User: The target is a TonB family protein from Oxalobacteraceae: MFRHSSARKAALGFALACAMAGCAPLSGAQHDAGGVTQKALLDFNSCAKPMYPESDLRERHQGTVALDFKVGQDGKVTASKVQHSSGFAGLDEAARVALEKCSFKPALKDGQPVEAWTVVQYVWTLG

The starting nanobody, numbered sequentially along its chain, is: EVQLVESGGGLVQPGGSLRLSCAASGRTFSYRFMGWYRQAPGKGRELVAGIFVKSGATGYADSVKGRFTISRDNAKNTLYLQMNSLRPEDTAVYYCAFESVSLLPGTYIFEDYWGQGTLVTVSS

Structure prediction before any mutation:
Amino acid sequence: MFRHSSARKAALGFALACAMAGCAPLSGAQHDAGGVTQKALLDFNSCAKPMYPESDLRERHQGTVALDFKVGQDGKVTASKVQHSSGFAGLDEAARVALEKCSFKPALKDGQPVEAWTVVQYVWTLG
Amino acid sequence: EVQLVESGGGLVQPGGSLRLSCAASGRTFSYRFMGWYRQAPGKGRELVAGIFVKSGATGYADSVKGRFTISRDNAKNTLYLQMNSLRPEDTAVYYCAFESVSLLPGTYIFEDYWGQGTLVTVSS
Repeated sequence: MFRHSSARKAALGFALACAMAGCAPLSGAQHDAGGVTQKALLDFNSCAKPMYPESDLRERHQGTVALDFKVGQDGKVTASKVQHSSGFAGLDEAARVALEKCSFKPALKDGQPVEAWTVVQYVWTLG
Repeated sequence: EVQLVESGGGLVQPGGSLRLSCAASGRTFSYRFMGWYRQAPGKGRELVAGIFVKSGATGYADSVKGRFTISRDNAKNTLYLQMNSLRPEDTAVYYCAFESVSLLPGTYIFEDYWGQGTLVTVSS
């Protein structure tokens, strides 16, 4: 939590003359300080419906699984893991496999699609 | 708060028909899946038929394919199950459930809201 701000102004003024490349070529000068980080947006209608595993249904297992999904620049899930188990591996896996098929609008950093993690929870209940 | 109310159950002879209804009232959610489930005495609750709200795609348990038809009313949050050619093994309490998706800070949550059930008895 330190501040080092006193001497960089002269260099920035000099670098801003690069209009052709939109000032983008200034190494490390393009920060997202003015950009907005936008989270990946789930298209929840694109997700498969997780089916109750027969053994978990028979045993009346219930619970909430929280899943981490890595969403690529194309809005597809490229990696998944169980963040917090429902308490039952079968329920966790059924939700993970089905919800991996969800599509997203990808996360944006300074207007550009970026890979990002997001959390999805699935509540297994029998009423 | 959402309340789901099933109706249309009753006693029917084998080979008969019933039409179940499920009406949602109260707070409106973004539902993505609506399903009919049933639970026979001494058995687990099973998904009988479901419909995905946006696409209209439907699915059925093998035991009811060709006999049951799921549909919804586009003007209301109402789900129907037309049950034809009923058999004694269709005897069960039938429940509707609507799956909602909620957005909280940092997470999406999928969960079902359940009705209280309506009894269907298929017997001579």

Reply: All structures and binding effects here are model predictions, not experimental findings.

User: True or false: with Y31V, L104I and D112M, the binder no longer binds as well as the starting design.

Reply: False; it is predicted to bind better, and this mutant becomes the reference for further changes. In CDR3, D112 gives up a salt bridge to target K49, while M112 only grazes target K49, Y122 and T125. Positions 31 and 104 make no lasting contact before or after. The pose shifts, and the contacts do not explain the gain.

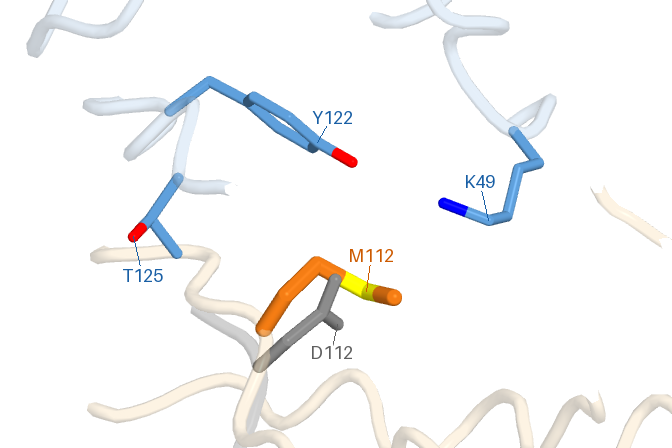
D112M, with the old side chain gray, the new one orange, and target K49, Y122 and T125 blue. Throughout, dashed lines are the polar contacts of just the one model drawn; only those that persist from model to model count as bonds in the text.

User: What would you expect from V31S, R32Q, F52Y and F110Y?

Reply: Expect much weaker binding, so the reference stays. In CDR3, Y110 keeps the backbone hydrogen bonds of F110 but loses its packing against target L42 and C47, perhaps because a hydroxyl suits this hydrophobic patch poorly. In CDR1, Q32 loses the arginine's bonds to the target backbone, and in CDR2, the ring at 52 leaves target K49 for F44 and N45. Any of these could contribute.

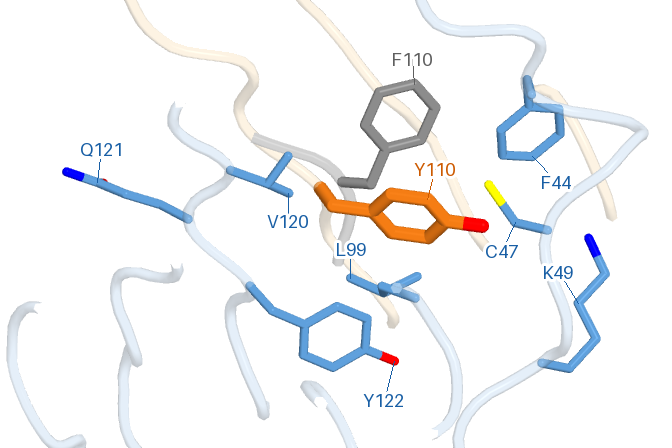
F110Y near target C47, L99, V120 and Y122, with the old binder superposed on the new pose.

User: Is the R32N, E111R mutant an upgrade or a downgrade?

Reply: A predicted upgrade, and the new reference. N32 still rests on target F44, though it lacks the arginine's hydrogen bonds to the backbone of target C47 and A48. R111 lies against target V123, as E111 does. The pose shifts, bringing framework R45 onto target L57 and framework L47 onto target K49 and M51. That packing may help, but neither change can be credited alone.

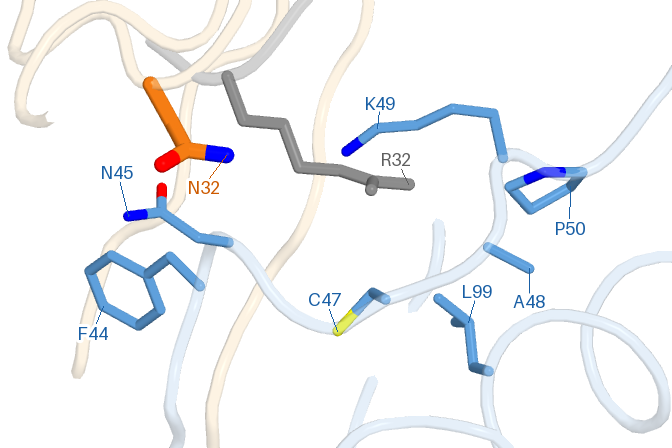
R32N beside target F44, C47 and A48.

User: Is S55Y, T107V, Y108E, F110I worth synthesizing for tighter binding?

Reply: No, it is predicted to bind far worse. E108 and I110 preserve the backbone pairing with the target strand, but 108 stops packing against target L42 and F44, and 110 leaves target L42 and C47. Contacts at 55 and 107 are unchanged. Pairing alone seems insufficient without the two CDR3 rings covering this nonpolar surface.

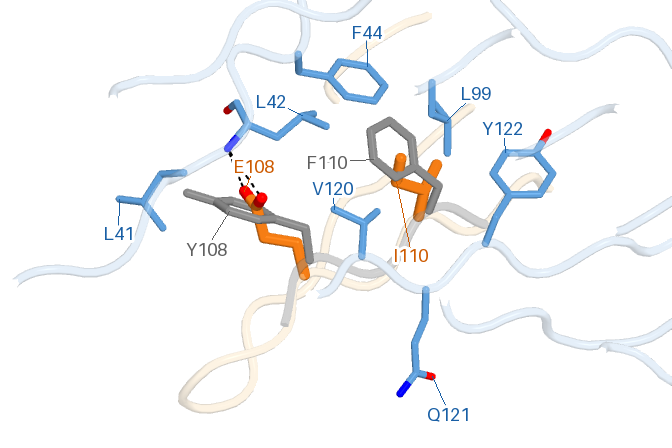
F110I and Y108E among target L42, F44, L99 and Y122.

User: True or false: F33Y, E99L, T107I and F110R leave the binder weaker than the reference.

Reply: True, predicted binding is far weaker. No reliable pose emerges, so the new contacts are unknown. Plausibly, L99 in the binder cannot replace the glutamate's salt bridge to target K49, and R110 brings charge to the hydrophobic site that F110 fills.

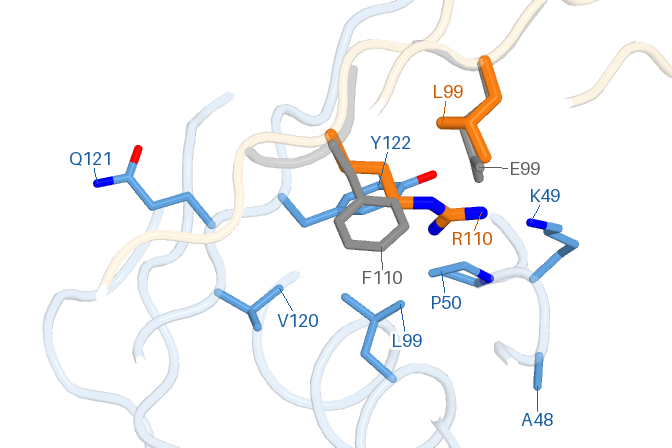
F110R and E99L overlaid on the reference pose, near target K49, L99 and Y122.

User: What should I expect with N32S, S55V, Y108F and I109V?

Reply: Expect a large drop in binding. F108 keeps its backbone pairing but loses the tyrosine's hydrogen bond to the backbone of target L42, along with its contact with target F44. S32 and V109 keep their partners, and V55 settles against target N45. The missing hydroxyl is a reasonable suspect, though it is not tested alone.

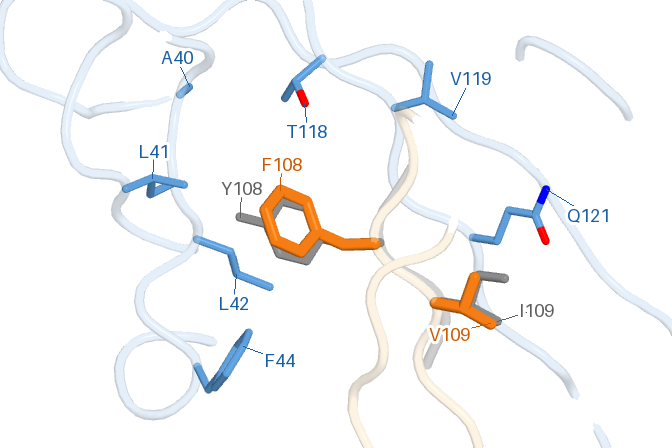
Y108F and I109V with target L42, F44, V119 and Q121.

User: Upgrade or downgrade: F33A, K54S and S102T?

Reply: A downgrade in the predictions. In CDR1, F33 lies against target K49, which the small A33 hardly reaches. S54 gains a hydrogen bond to target N45, and position 102 stays off the interface. Uncovering the lysine's hydrocarbon stem may cost more than the new bond returns.

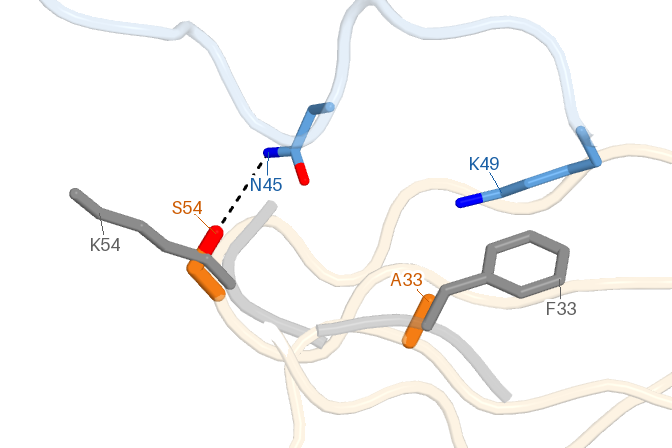
F33A and K54S beside target N45 and K49.

User: Would R111E with M112D be worth making for tighter binding?

Reply: No, computed binding is far worse. Both changes restore starting residues: E111 still touches target V123, and D112 regains its salt bridge to target K49, while binder L47 loses contact with that lysine. Binder E99 already pairs with K49 in the reference, so further acids may not repay the cost of shedding their water.

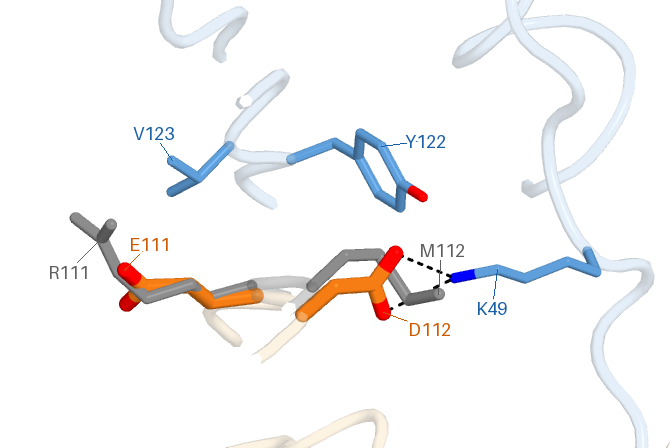
M112D and R111E near target K49, Y122 and V123.

User: True or false: with N32M, F52I and T107S, binding falls below the reference.

Reply: True, it is modelled to bind less well. F52 rests on target N45 and K49, whereas I52 holds neither. M32 keeps target F44, and S107 trades packing on target Q121 for a hydrogen bond to it. Losing the CDR2 ring may outweigh that polar gain.

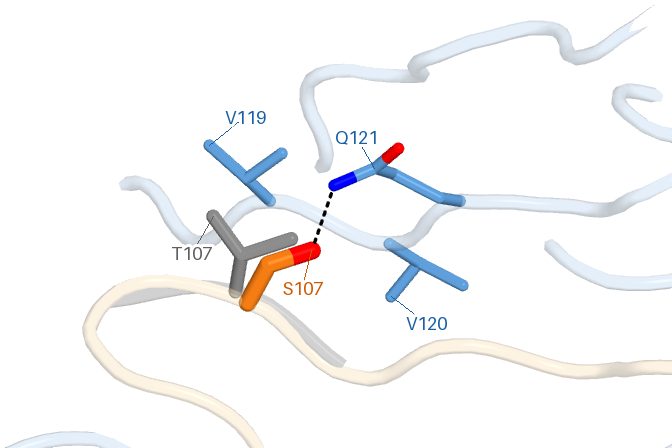
T107S beside target V119, V120 and Q121.

User: What would you expect if F52L, T107Y, Y108F and I109H were applied?

Reply: Expect far weaker binding. In a shifted pose, F108 touches more of the target, including F104 and V120, H109 adds a hydrogen bond to target Q121, and Y107 keeps the threonine's partners. However, 108 again loses its bond to the backbone of target L42, and L52 misses target K49. Those particular interactions may matter more than broader contact.

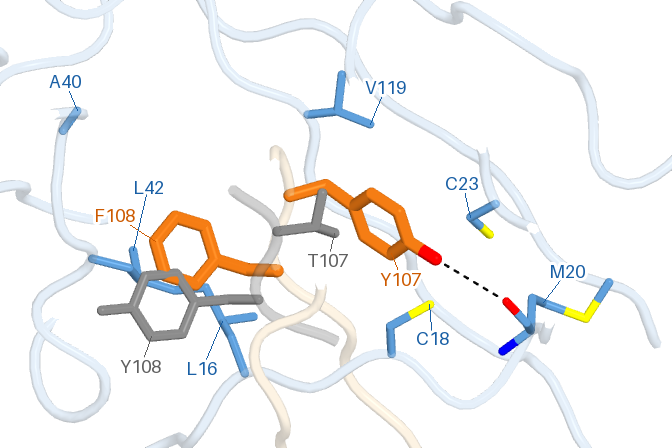
Y108F and T107Y near target A40, L42 and V119, with the old binder superposed on the new pose.

User: Is F52R, S55R, T107D an upgrade or a downgrade?

Reply: A predicted downgrade. R52 hydrogen-bonds to the backbone of target N45 and C47, but puts a positive charge beside target K49 in place of a packed ring, which may be repulsive. R55 only brushes target D43. D107 bonds to target Q121 but gives up the threonine's packing on the strand.

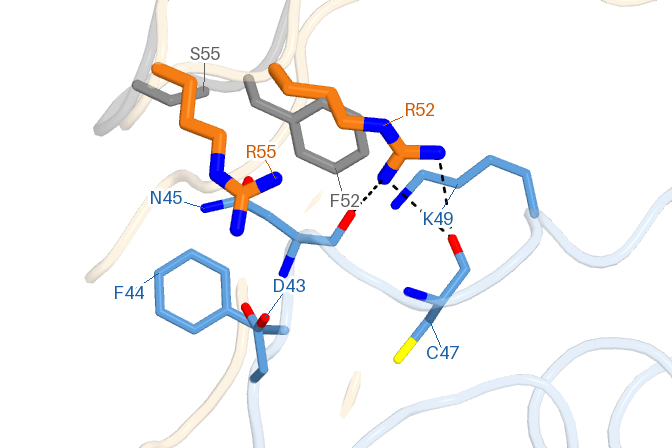
F52R and S55R with target D43, N45, C47 and K49.

User: If I want tighter binding, should I synthesize Y108H with F110T?

Reply: No, it is expected to bind far worse, and it has no dependable pose to inspect. In the reference, these two rings cover target L42, F44, C47, L99, V120 and Y122. Smaller, more polar side chains probably cannot bury that surface.

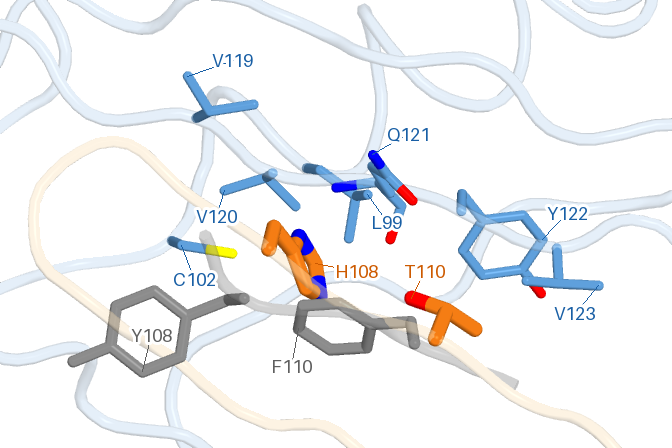
Y108H and F110T overlaid on the reference pose, near target L99, V120 and Y122.

User: True or false: V101F, G106M, Y108I and R111F weaken binding.

Reply: True, and the predicted loss is large. The mutant's placement is too uncertain to give contacts. In the reference, V101 touches target F44, G106 pairs with the backbone of target V119, and Y108 bonds to target L42. Added bulk could disturb CDR3, and isoleucine offers neither ring nor hydroxyl, but the cause is unresolved.

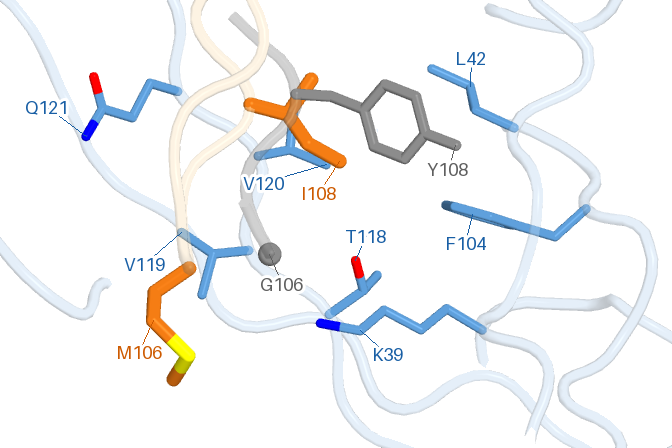
Y108I and G106M overlaid on the reference pose, near target L42, V119 and Q121.

User: What do you expect from F29S, K54S, S55G and S102T?

Reply: Expect stronger binding; this mutant becomes the reference. In CDR2, S54 makes a backbone hydrogen bond to target N45, whereas K54 has no stable partner. G55 loses a faint contact with N45 but may help the loop bend. Positions 29 and 102 remain out of contact. K54S and S102T also appear in the F33A mutant, which suggests the alanine is the liability there.

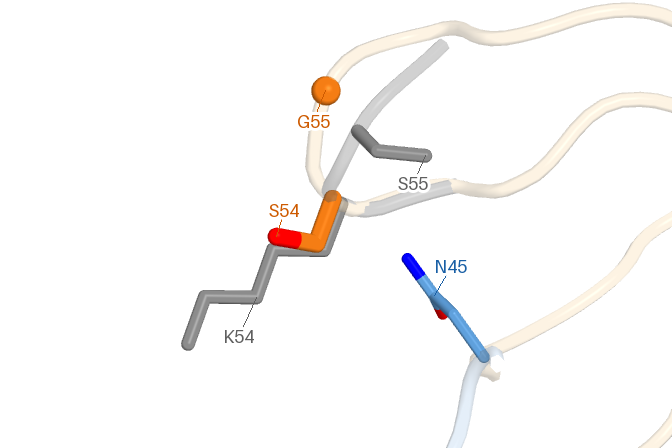
K54S and S55G beside target N45.

User: Do F33E, E99D, I109L and F110I make an upgrade or a downgrade?

Reply: A large predicted downgrade. E33 and D99 both form salt bridges with target K49, and L109 reaches target V123. Yet I110 loses target L42 and C47, binder F52 leaves K49, and binder S54 and G106 lose their backbone bonds. Extra charge pairing apparently does not make up for these losses.

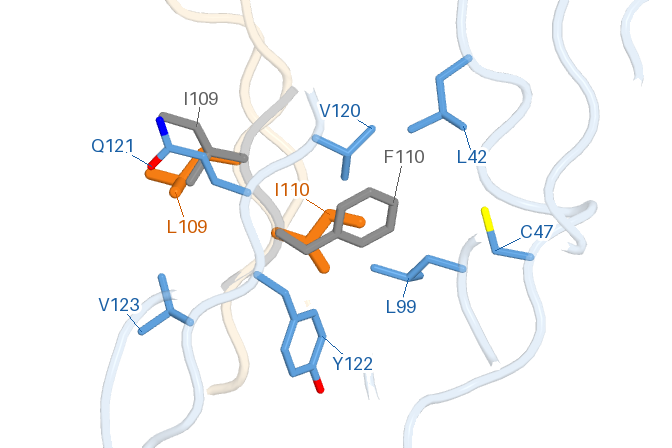
F110I and I109L with target L42, C47, Q121 and V123.

User: Is F33R with I109L worth synthesizing to improve affinity?

Reply: No, predicted affinity is far lower. R33 still touches target K49 and bonds to the backbone of target C47, but it brings like charges together. L109 keeps target Q121. Repulsion is plausible, although binder F52, S54 and G106 lose the same contacts as in the previous mutant, so the shared I109L may contribute.

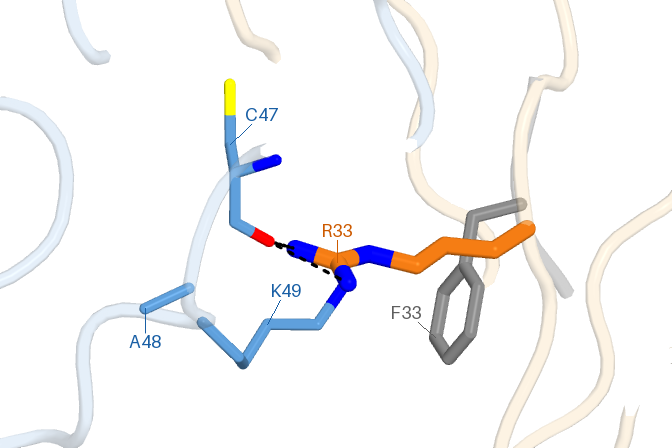
F33R beside target C47, A48 and K49.

User: True or false: with N32L and F33A, the binder no longer matches the reference.

Reply: True, modelled binding is much weaker. L32 stays on target F44, but A33 loses target K49. The pose shifts, separating binder S54 from target N45 and binder F110 from target C47. This again suggests that F33 helps seat the binder.

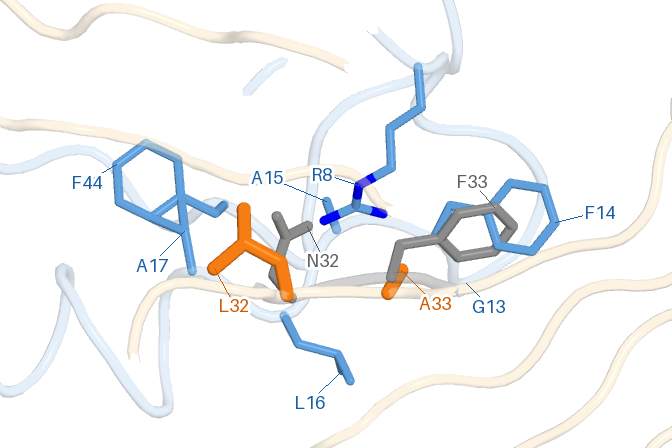
N32L and F33A with target F14, L16 and F44, with the old binder superposed on the new pose.

User: Which design is best overall, and what does this target want?

Reply: The best carries F29S, Y31V, R32N, K54S, S55G, S102T, L104I, E111R and D112M, and is predicted to bind far better than the start: EVQLVESGGGLVQPGGSLRLSCAASGRTSSVNFMGWYRQAPGKGRELVAGIFVSGGATGYADSVKGRFTISRDNAKNTLYLQMNSLRPEDTAVYYCAFESVTLIPGTYIFRMYWGQGTLVTVSS

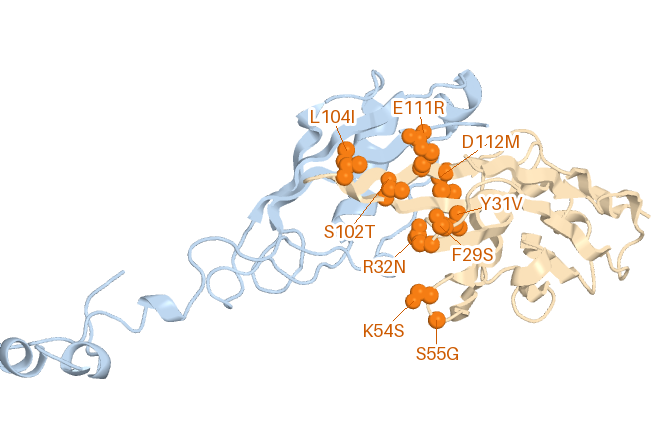
The final complex, with the target pale blue, the binder pale orange, and side chains that differ from the start as orange spheres.

The predictions favor a CDR3 whose backbone at 106, 108 and 110 pairs with the target strand at V119, Q121 and V123. They favor tyrosine at 108, which packs on target L42 and F44 and bonds to nearby backbone, and phenylalanine at 110, against target L42, C47, L99, V120 and Y122. Every mutant altering either ring fares far worse, though always alongside other changes.

Around target K49, they favor phenylalanines at binder 33 and 52, with E99 supplying the salt bridge. Small residues at 54 and 55 appear to suit the approach to target N45, and N32 suffices against target F44. They argue against shrinking the four rings or making them more polar, placing positive charge beside target K49, and returning acids to 111 and 112 together, even when a new hydrogen bond or salt bridge results.